The target is a NIPSNAP domain-containing protein from Pseudonocardiaceae.

Target sequence: MTEPWLLETRVFKLKPGTRAEFDRISREGTIPLMRRIGITVLAFGPSPLDEDEWHLVRAFPGVDERVRLAGSLYEQPEWAEFDGPVGEMMADYSTALVPVPESTVKLLSEPGAFA

Starting antibody Fv, numbered sequentially along each chain: VH: QVQLVQSGAEVKKPGASVKVSCKASGYTLWNVYYNWVRQAPRQGLEWMGMIRLRSGETRYAQKFKDRVTMTRDTSTSTVYMELSSLRSEDTAVYYCARVWSEMVEHILKYWGQGTLVTVSS VL: DIVMTQTPLSLSVTPGQPASISCRSSESLVDSLGQRLLYWYLHKPGQPPQLLIYLVSNRASGVPDRFSGSGSGTDFTLKISRVEAEDVGVYYCMQSRQFPFTFGGGTKVEIK

The predicted pose of the binder on its target:
């Protein structure tokens, strides 16, 4: 009997013309940093139908751990070099949390689970 | 390494207004709340309200709603709290506090040094 | 408004001895996700308040492991296993379950 995980979907609305650079900084910097500190990153990238939209799908083993990892991420020394550029490119974002069994996260973590 | 630096102490007469500033340095998250908390002499801590840096969205404690205005300047990462119609019981140290991150919006992790506002005739 | 009641009002503790501070809320602090929205802050003389414990039992970064928190939906405890001179100050609990956020009245901790 385990507590549910939290599947987090974040959708970013980026300023016009910035998505390619946002994607590059994410792939080369912020996503590797998230993974290094233990955040499960399931999917990320540009949305196919909106040229200014980018998505991030993460999973956390519960509310307390999500809080801890979120705080830890921004306190990493490397975050300082991303904070400015990320903030300048972002117009807005939305976040949804969906409780899921750990088995769902394991399935979504398998290679090829996302296109 | 987030630091919050507040404007200096103020002395005001009853009926005046005061505007306290709070400037963030270090990493500056693009979408977090800043909170204002005060402490009157020999009293506990009292939450006054909050403002989201990027949007300017505010929430005020009902006690202060008619007298407090919170604003921000995103280009300088600075938030402001203005309290009008000052009374002697508004004498207090006023703190700004920033939440830990946009994912933990109720956890007041970073605090400014405080600004003493003295209201006296 | 949720009323936060702290006891005792003050503690005078011999260095190296334990201390325990109680906080009681007038309403449950459990949210729809099961989080218990209770925090502990320390206000040391001449310094701004400092976050010690978030969400009942989680120590903030840099907080020694001699500090621990526990609780239910309305009754919460902060324990210091061995009080040191640097622990002197006023301890506050705070709730974020509903607006306005409210603090307990504070517990002053002093060294005998």

All structures and changes in binding described here are computed by a model, and none is measured in the lab.

## Light-chain Y54->I

Light-chain Y54->I ranks about the same as the starting design, which stays in place. The tyrosine, a framework residue, rests against V67 on a target helix, whereas isoleucine only grazes it. Heavy-chain M103 also gains a backbone hydrogen bond to target R66. A sizeable nonpolar side chain can apparently stand in for the aromatic ring.

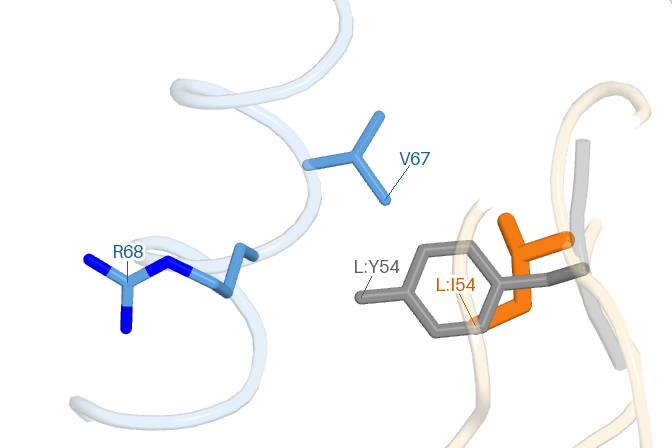
Light-chain Y54->I beside target V67 and R68, with the old side chain gray, the new one orange and target residues blue. These views use one predicted model apiece and draw its polar contacts as dashes; the text counts only contacts that most of the models share.

## Heavy-chain R54->K

The ranking hardly moves with heavy-chain R54->K, in CDR-H2, and the mutation is not kept. Arginine hydrogen-bonds to the backbone of target G87 and lies near the like charge of target K15. Lysine bonds instead to the target backbone at M90 and A91, while heavy-chain W30 loses contact with target Y93. These gains and losses may simply cancel.

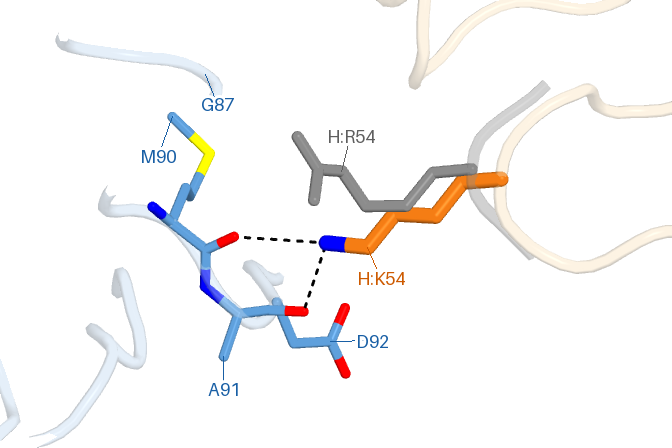
Heavy-chain R54->K with target G87, M90, A91 and D92.

## Light-chain Y54->E

By the model, light-chain Y54->E is far less likely to bind than the starting design. No reliable complex is predicted, so the new contacts are unknown. One plausible reason is that glutamate gives up tyrosine's broad nonpolar surface and sets a charge beside hydrophobic target V67.

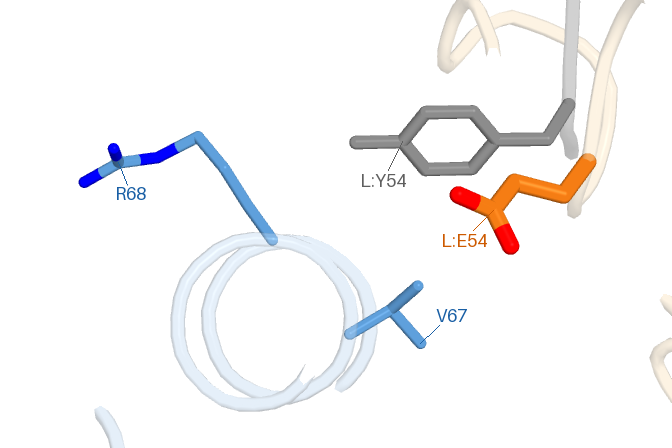
Light-chain Y54->E near target V67 and R68.

## Heavy-chain V104->W

Heavy-chain V104->W ranks better and becomes the best design so far. At this CDR-H3 position valine touches target V67, but tryptophan also reaches V63, a helical turn away. The large indole ring probably helps by covering more of this hydrophobic patch. Elsewhere, heavy-chain Y27 gains contact with target E75, and heavy-chain W100 with target R68.

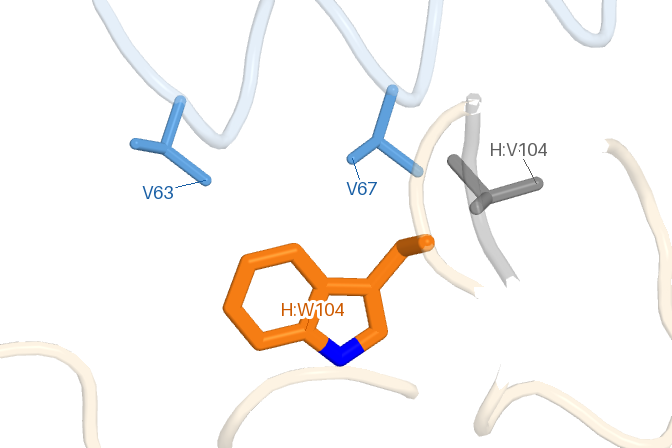
Heavy-chain V104->W with target V63 and V67.

## Heavy-chain Y33->A

Adding heavy-chain Y33->A makes binding more likely, by the model, and it is carried forward with heavy-chain W104. Neither tyrosine nor alanine makes a lasting target contact at this CDR-H1 position, so direct contacts do not explain the gain. Heavy-chain M103 acquires a backbone hydrogen bond to target R66, which suggests that removing the ring may let CDR-H3 settle differently.

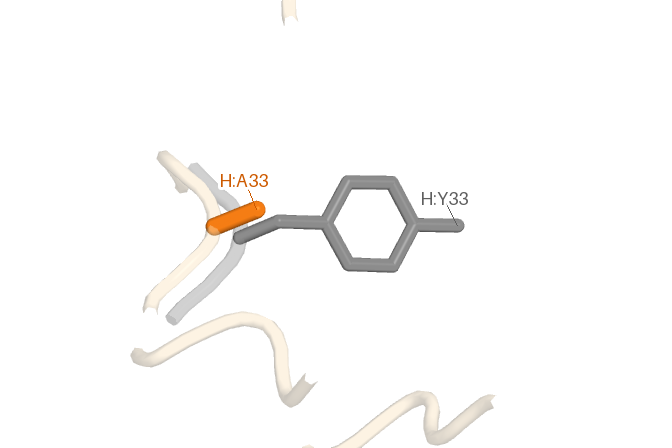
Heavy-chain Y33->A, with no target residue close enough to be drawn.

## Heavy-chain L29->K and light-chain Y54->A

Together, heavy-chain L29->K and light-chain Y54->A rank far worse than the best design so far. Before the change, the CDR-H1 leucine lies against target Y74 and makes a backbone hydrogen bond to target D83, while the tyrosine covers target V67. Afterwards the model cannot place the antibody with confidence. Both mutations replace a residue that supplies nonpolar packing, and this variant cannot separate their effects.

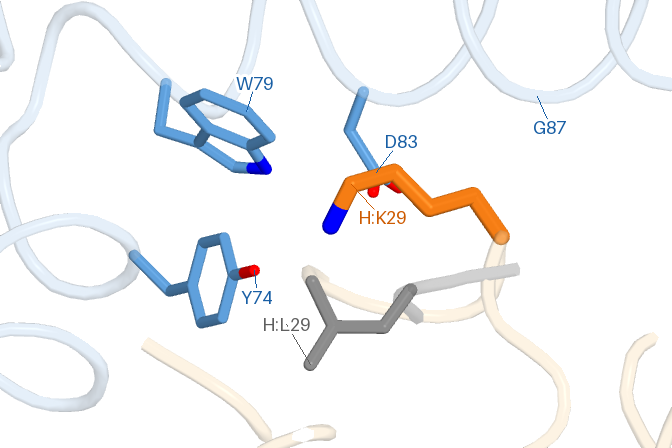
Heavy-chain L29->K, laid onto the earlier design's pose, with target Y74, W79, D83 and G87.

## Light-chain N58->R

Light-chain N58->R, in CDR-L2, ranks worse and is dropped. Asparagine touches target D64 and hydrogen-bonds to it, and arginine keeps the contact while forming a salt bridge. However, heavy-chain W100 loses its packing against target E75, and heavy-chain M103 its backbone bond to target R66. The longer side chain may shift the interface enough to cost more than the charge pair returns.

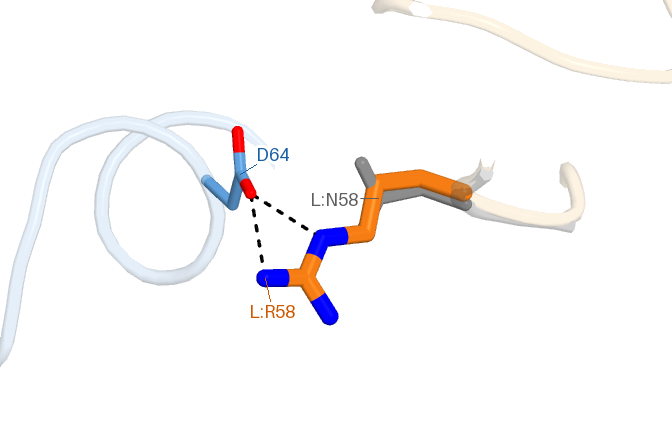
Light-chain N58->R beside target D64.

## Light-chain Y54->T

With light-chain Y54->T, the variant ranks far below the best design so far. Tyrosine's contact with target V67 gives way to a prediction too uncertain to read. Threonine is uncharged and branched like the isoleucine tolerated in the starting design, but it is smaller and polar. This points to a need for nonpolar bulk, beyond simply avoiding charge.

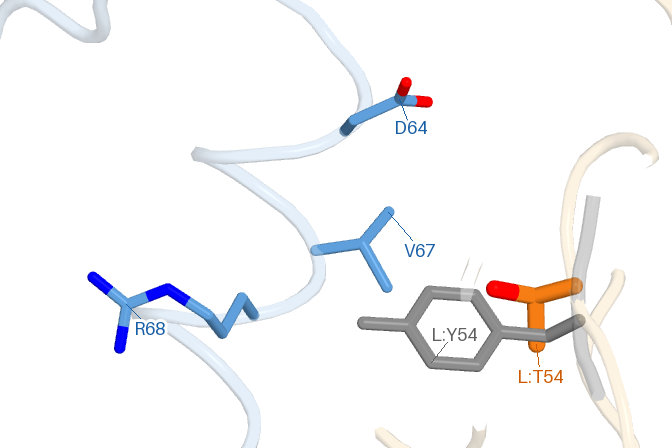
Light-chain Y54->T with target D64, V67 and R68.

## Heavy-chain R54->K in the updated design

Made in the design carrying heavy-chain A33 and W104, heavy-chain R54->K again leaves the ranking essentially unchanged, so arginine stays. Here arginine only brushes target G87 and E88, and lysine finds no consistent partner. With so little contact, the two positive side chains seem interchangeable.

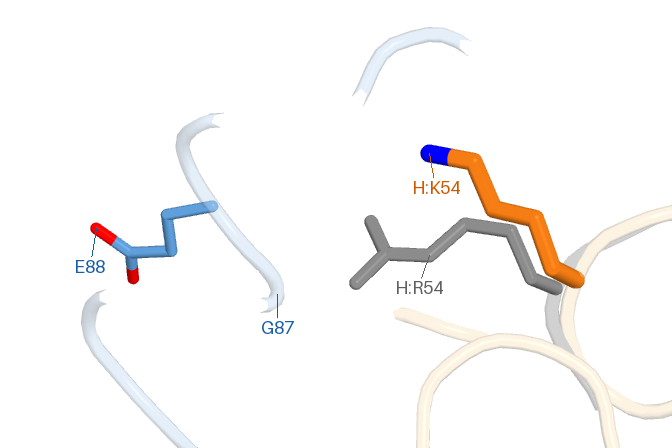
Heavy-chain R54->K near target G87 and E88.

## Heavy-chain T28->N and S101->M

The model rates the variant with heavy-chain T28->N and S101->M far less likely to bind than the best design so far. In CDR-H1, threonine makes a backbone hydrogen bond to target D83, which asparagine scarcely reaches. In CDR-H3, serine sits against target Y74, whereas methionine lies along target V67, A70 and G71.

Heavy-chain Y27, W30 and W100 also lose contact with target E75, A91 and R68, respectively. Methionine's wider reach thus comes with losses in both loops, though either mutation could be responsible.

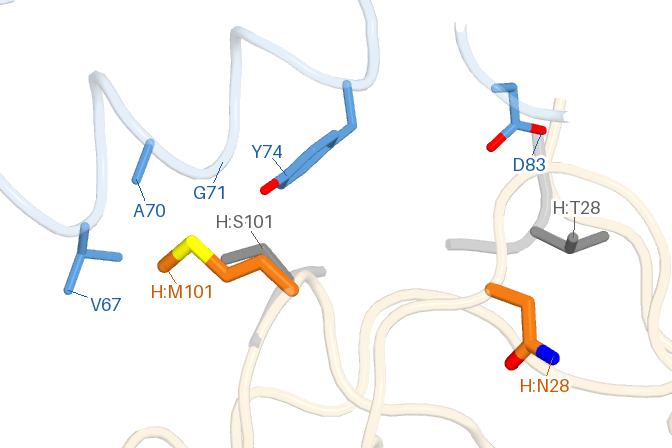
Heavy-chain S101->M and T28->N with target V67, A70, G71, Y74 and D83.

## Heavy-chain L29->K

On its own, heavy-chain L29->K ranks far worse than the best design so far. Leucine engages target Y74 and D83, but lysine yields no dependable binding arrangement. Although the acidic D83 is nearby, putting a charge where leucine meets an aromatic ring is probably costly. This mutation is enough to account for the earlier result with light-chain Y54->A, so the effect of that alanine remains unknown.

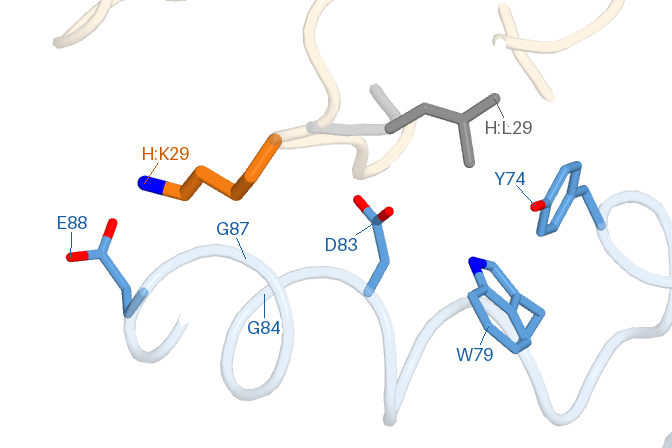
Heavy-chain L29->K, overlaid on the earlier design's pose, among target residues including Y74, W79, D83 and G87.

## Heavy-chain Y27->L and W30->H

Combining heavy-chain Y27->L and W30->H, both in CDR-H1, lowers the ranking sharply. Tyrosine spans target Y74, E75, W79 and D83, of which leucine retains only Y74 and D83. Tryptophan hydrogen-bonds to the backbone of target G87 and covers G87 and the stretch from M90 to Y93, while histidine keeps just M90 and Y93.

Heavy-chain L29 also loses its backbone bond to target D83, though heavy-chain E102 gains contact with target Y93. Large aromatic surfaces appear to suit this region, but the share of each is unresolved. Both original residues stay.

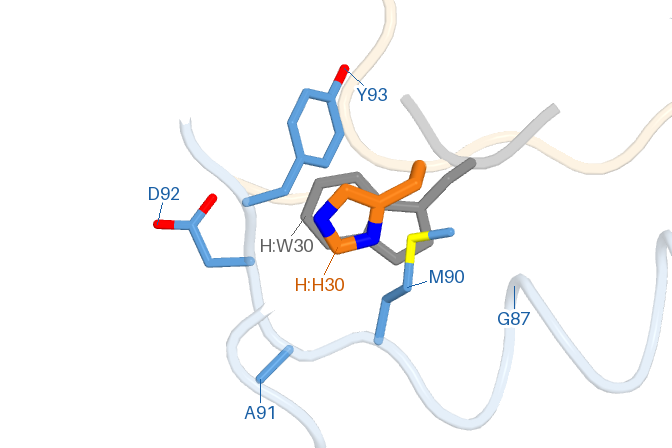
Heavy-chain W30->H with target G87, M90, A91, D92 and Y93.

## Heavy-chain E102->G

Heavy-chain E102->G is much less likely to bind than the best design so far, according to the model. This CDR-H3 glutamate forms a salt bridge with R10 on a target strand and a hydrogen bond with target Y74, lying against both. Glycine has no side chain and keeps no lasting hold on the target.

Other contacts rearrange: heavy-chain M103, for example, leaves target R66 for Y93, and heavy-chain Y27 loses target W79. Losing the charged anchor is the likely cause, and glycine's flexibility may add to it.

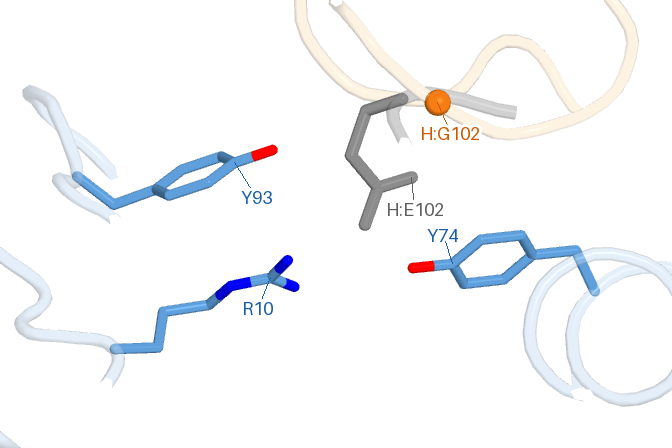
Heavy-chain E102->G with target R10, Y74 and Y93.

## Light-chain Y54->D

Light-chain Y54->D ranks far worse than the best design so far. Tyrosine covers target V67, but aspartate finds no stable partner, and heavy-chain W100 loses its packing against target R68 and E75. As with glutamate and threonine, the loss of nonpolar bulk is a likely cause.

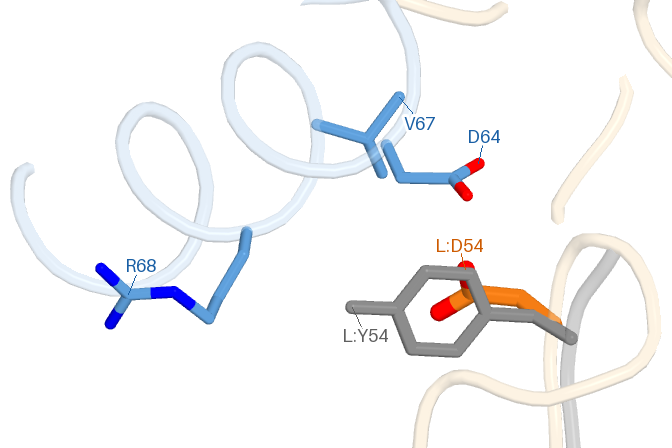
Light-chain Y54->D with target D64, V67 and R68.

## Heavy-chain M103->T and light-chain L37->Y

Heavy-chain M103->T with light-chain L37->Y ranks better, and both are kept. In CDR-H3, threonine preserves methionine's backbone hydrogen bond to target R66 and its contacts with R66 and A70, and it adds target V67. In CDR-L1, neither leucine nor tyrosine consistently touches the target.

Target D64 gains a salt bridge with light-chain R36 and a contact with light-chain L55. The pair may seat the antibody more closely against this helix, but neither mutation can be credited alone.

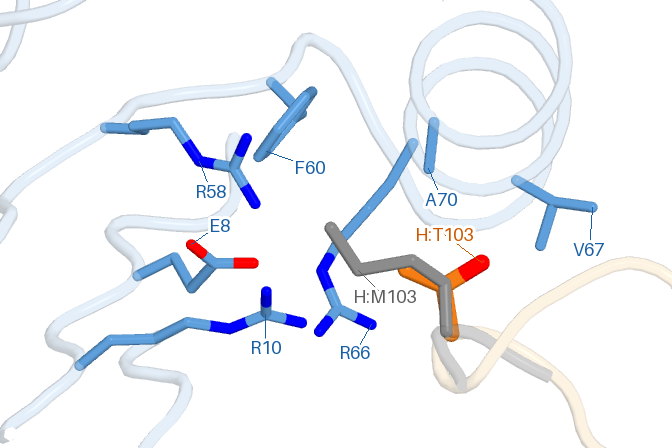
Heavy-chain M103->T among target residues including R66, V67 and A70.

## The final design

The best design overall carries heavy-chain Y33->A, M103->T and V104->W with light-chain L37->Y. It ranks far better than the start, with a confidently predicted interface.

Final sequence: VH: QVQLVQSGAEVKKPGASVKVSCKASGYTLWNVAYNWVRQAPRQGLEWMGMIRLRSGETRYAQKFKDRVTMTRDTSTSTVYMELSSLRSEDTAVYYCARVWSETWEHILKYWGQGTLVTVSS VL: DIVMTQTPLSLSVTPGQPASISCRSSESLVDSLGQRYLYWYLHKPGQPPQLLIYLVSNRASGVPDRFSGSGSGTDFTLKISRVEAEDVGVYYCMQSRQFPFTFGGGTKVEIK

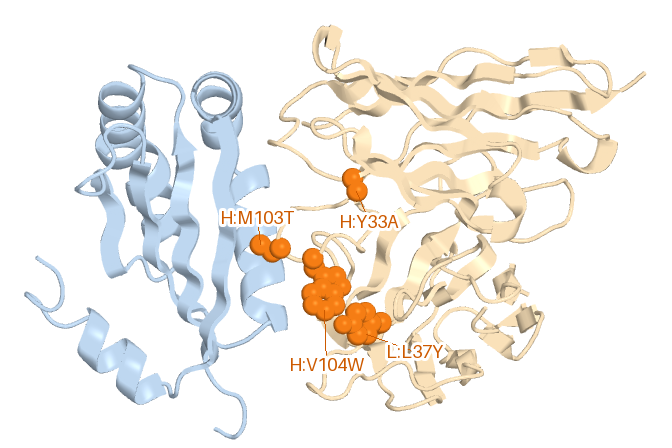
The final complex, with the target pale blue, the antibody pale orange and side chains that differ from the start as orange spheres.

The predictions favor broad nonpolar cover of target V63 and V67: heavy-chain W104 spans both, while heavy-chain W100 and light-chain Y54 meet V67. In heavy-chain CDR-H1, they favor hydrophobic L29 against target Y74, flanked by the large aromatics Y27 and W30. Preferred polar partners are acidic heavy-chain E102 for target R10 and Y74, and compact light-chain N58 for target D64.

The model disfavors acidic or small polar residues at light-chain 54, arginine at light-chain 58, lysine at heavy-chain 29 and glycine at heavy-chain 102. It also disfavors shrinking heavy-chain Y27 and W30 together, or combining heavy-chain T28->N with S101->M.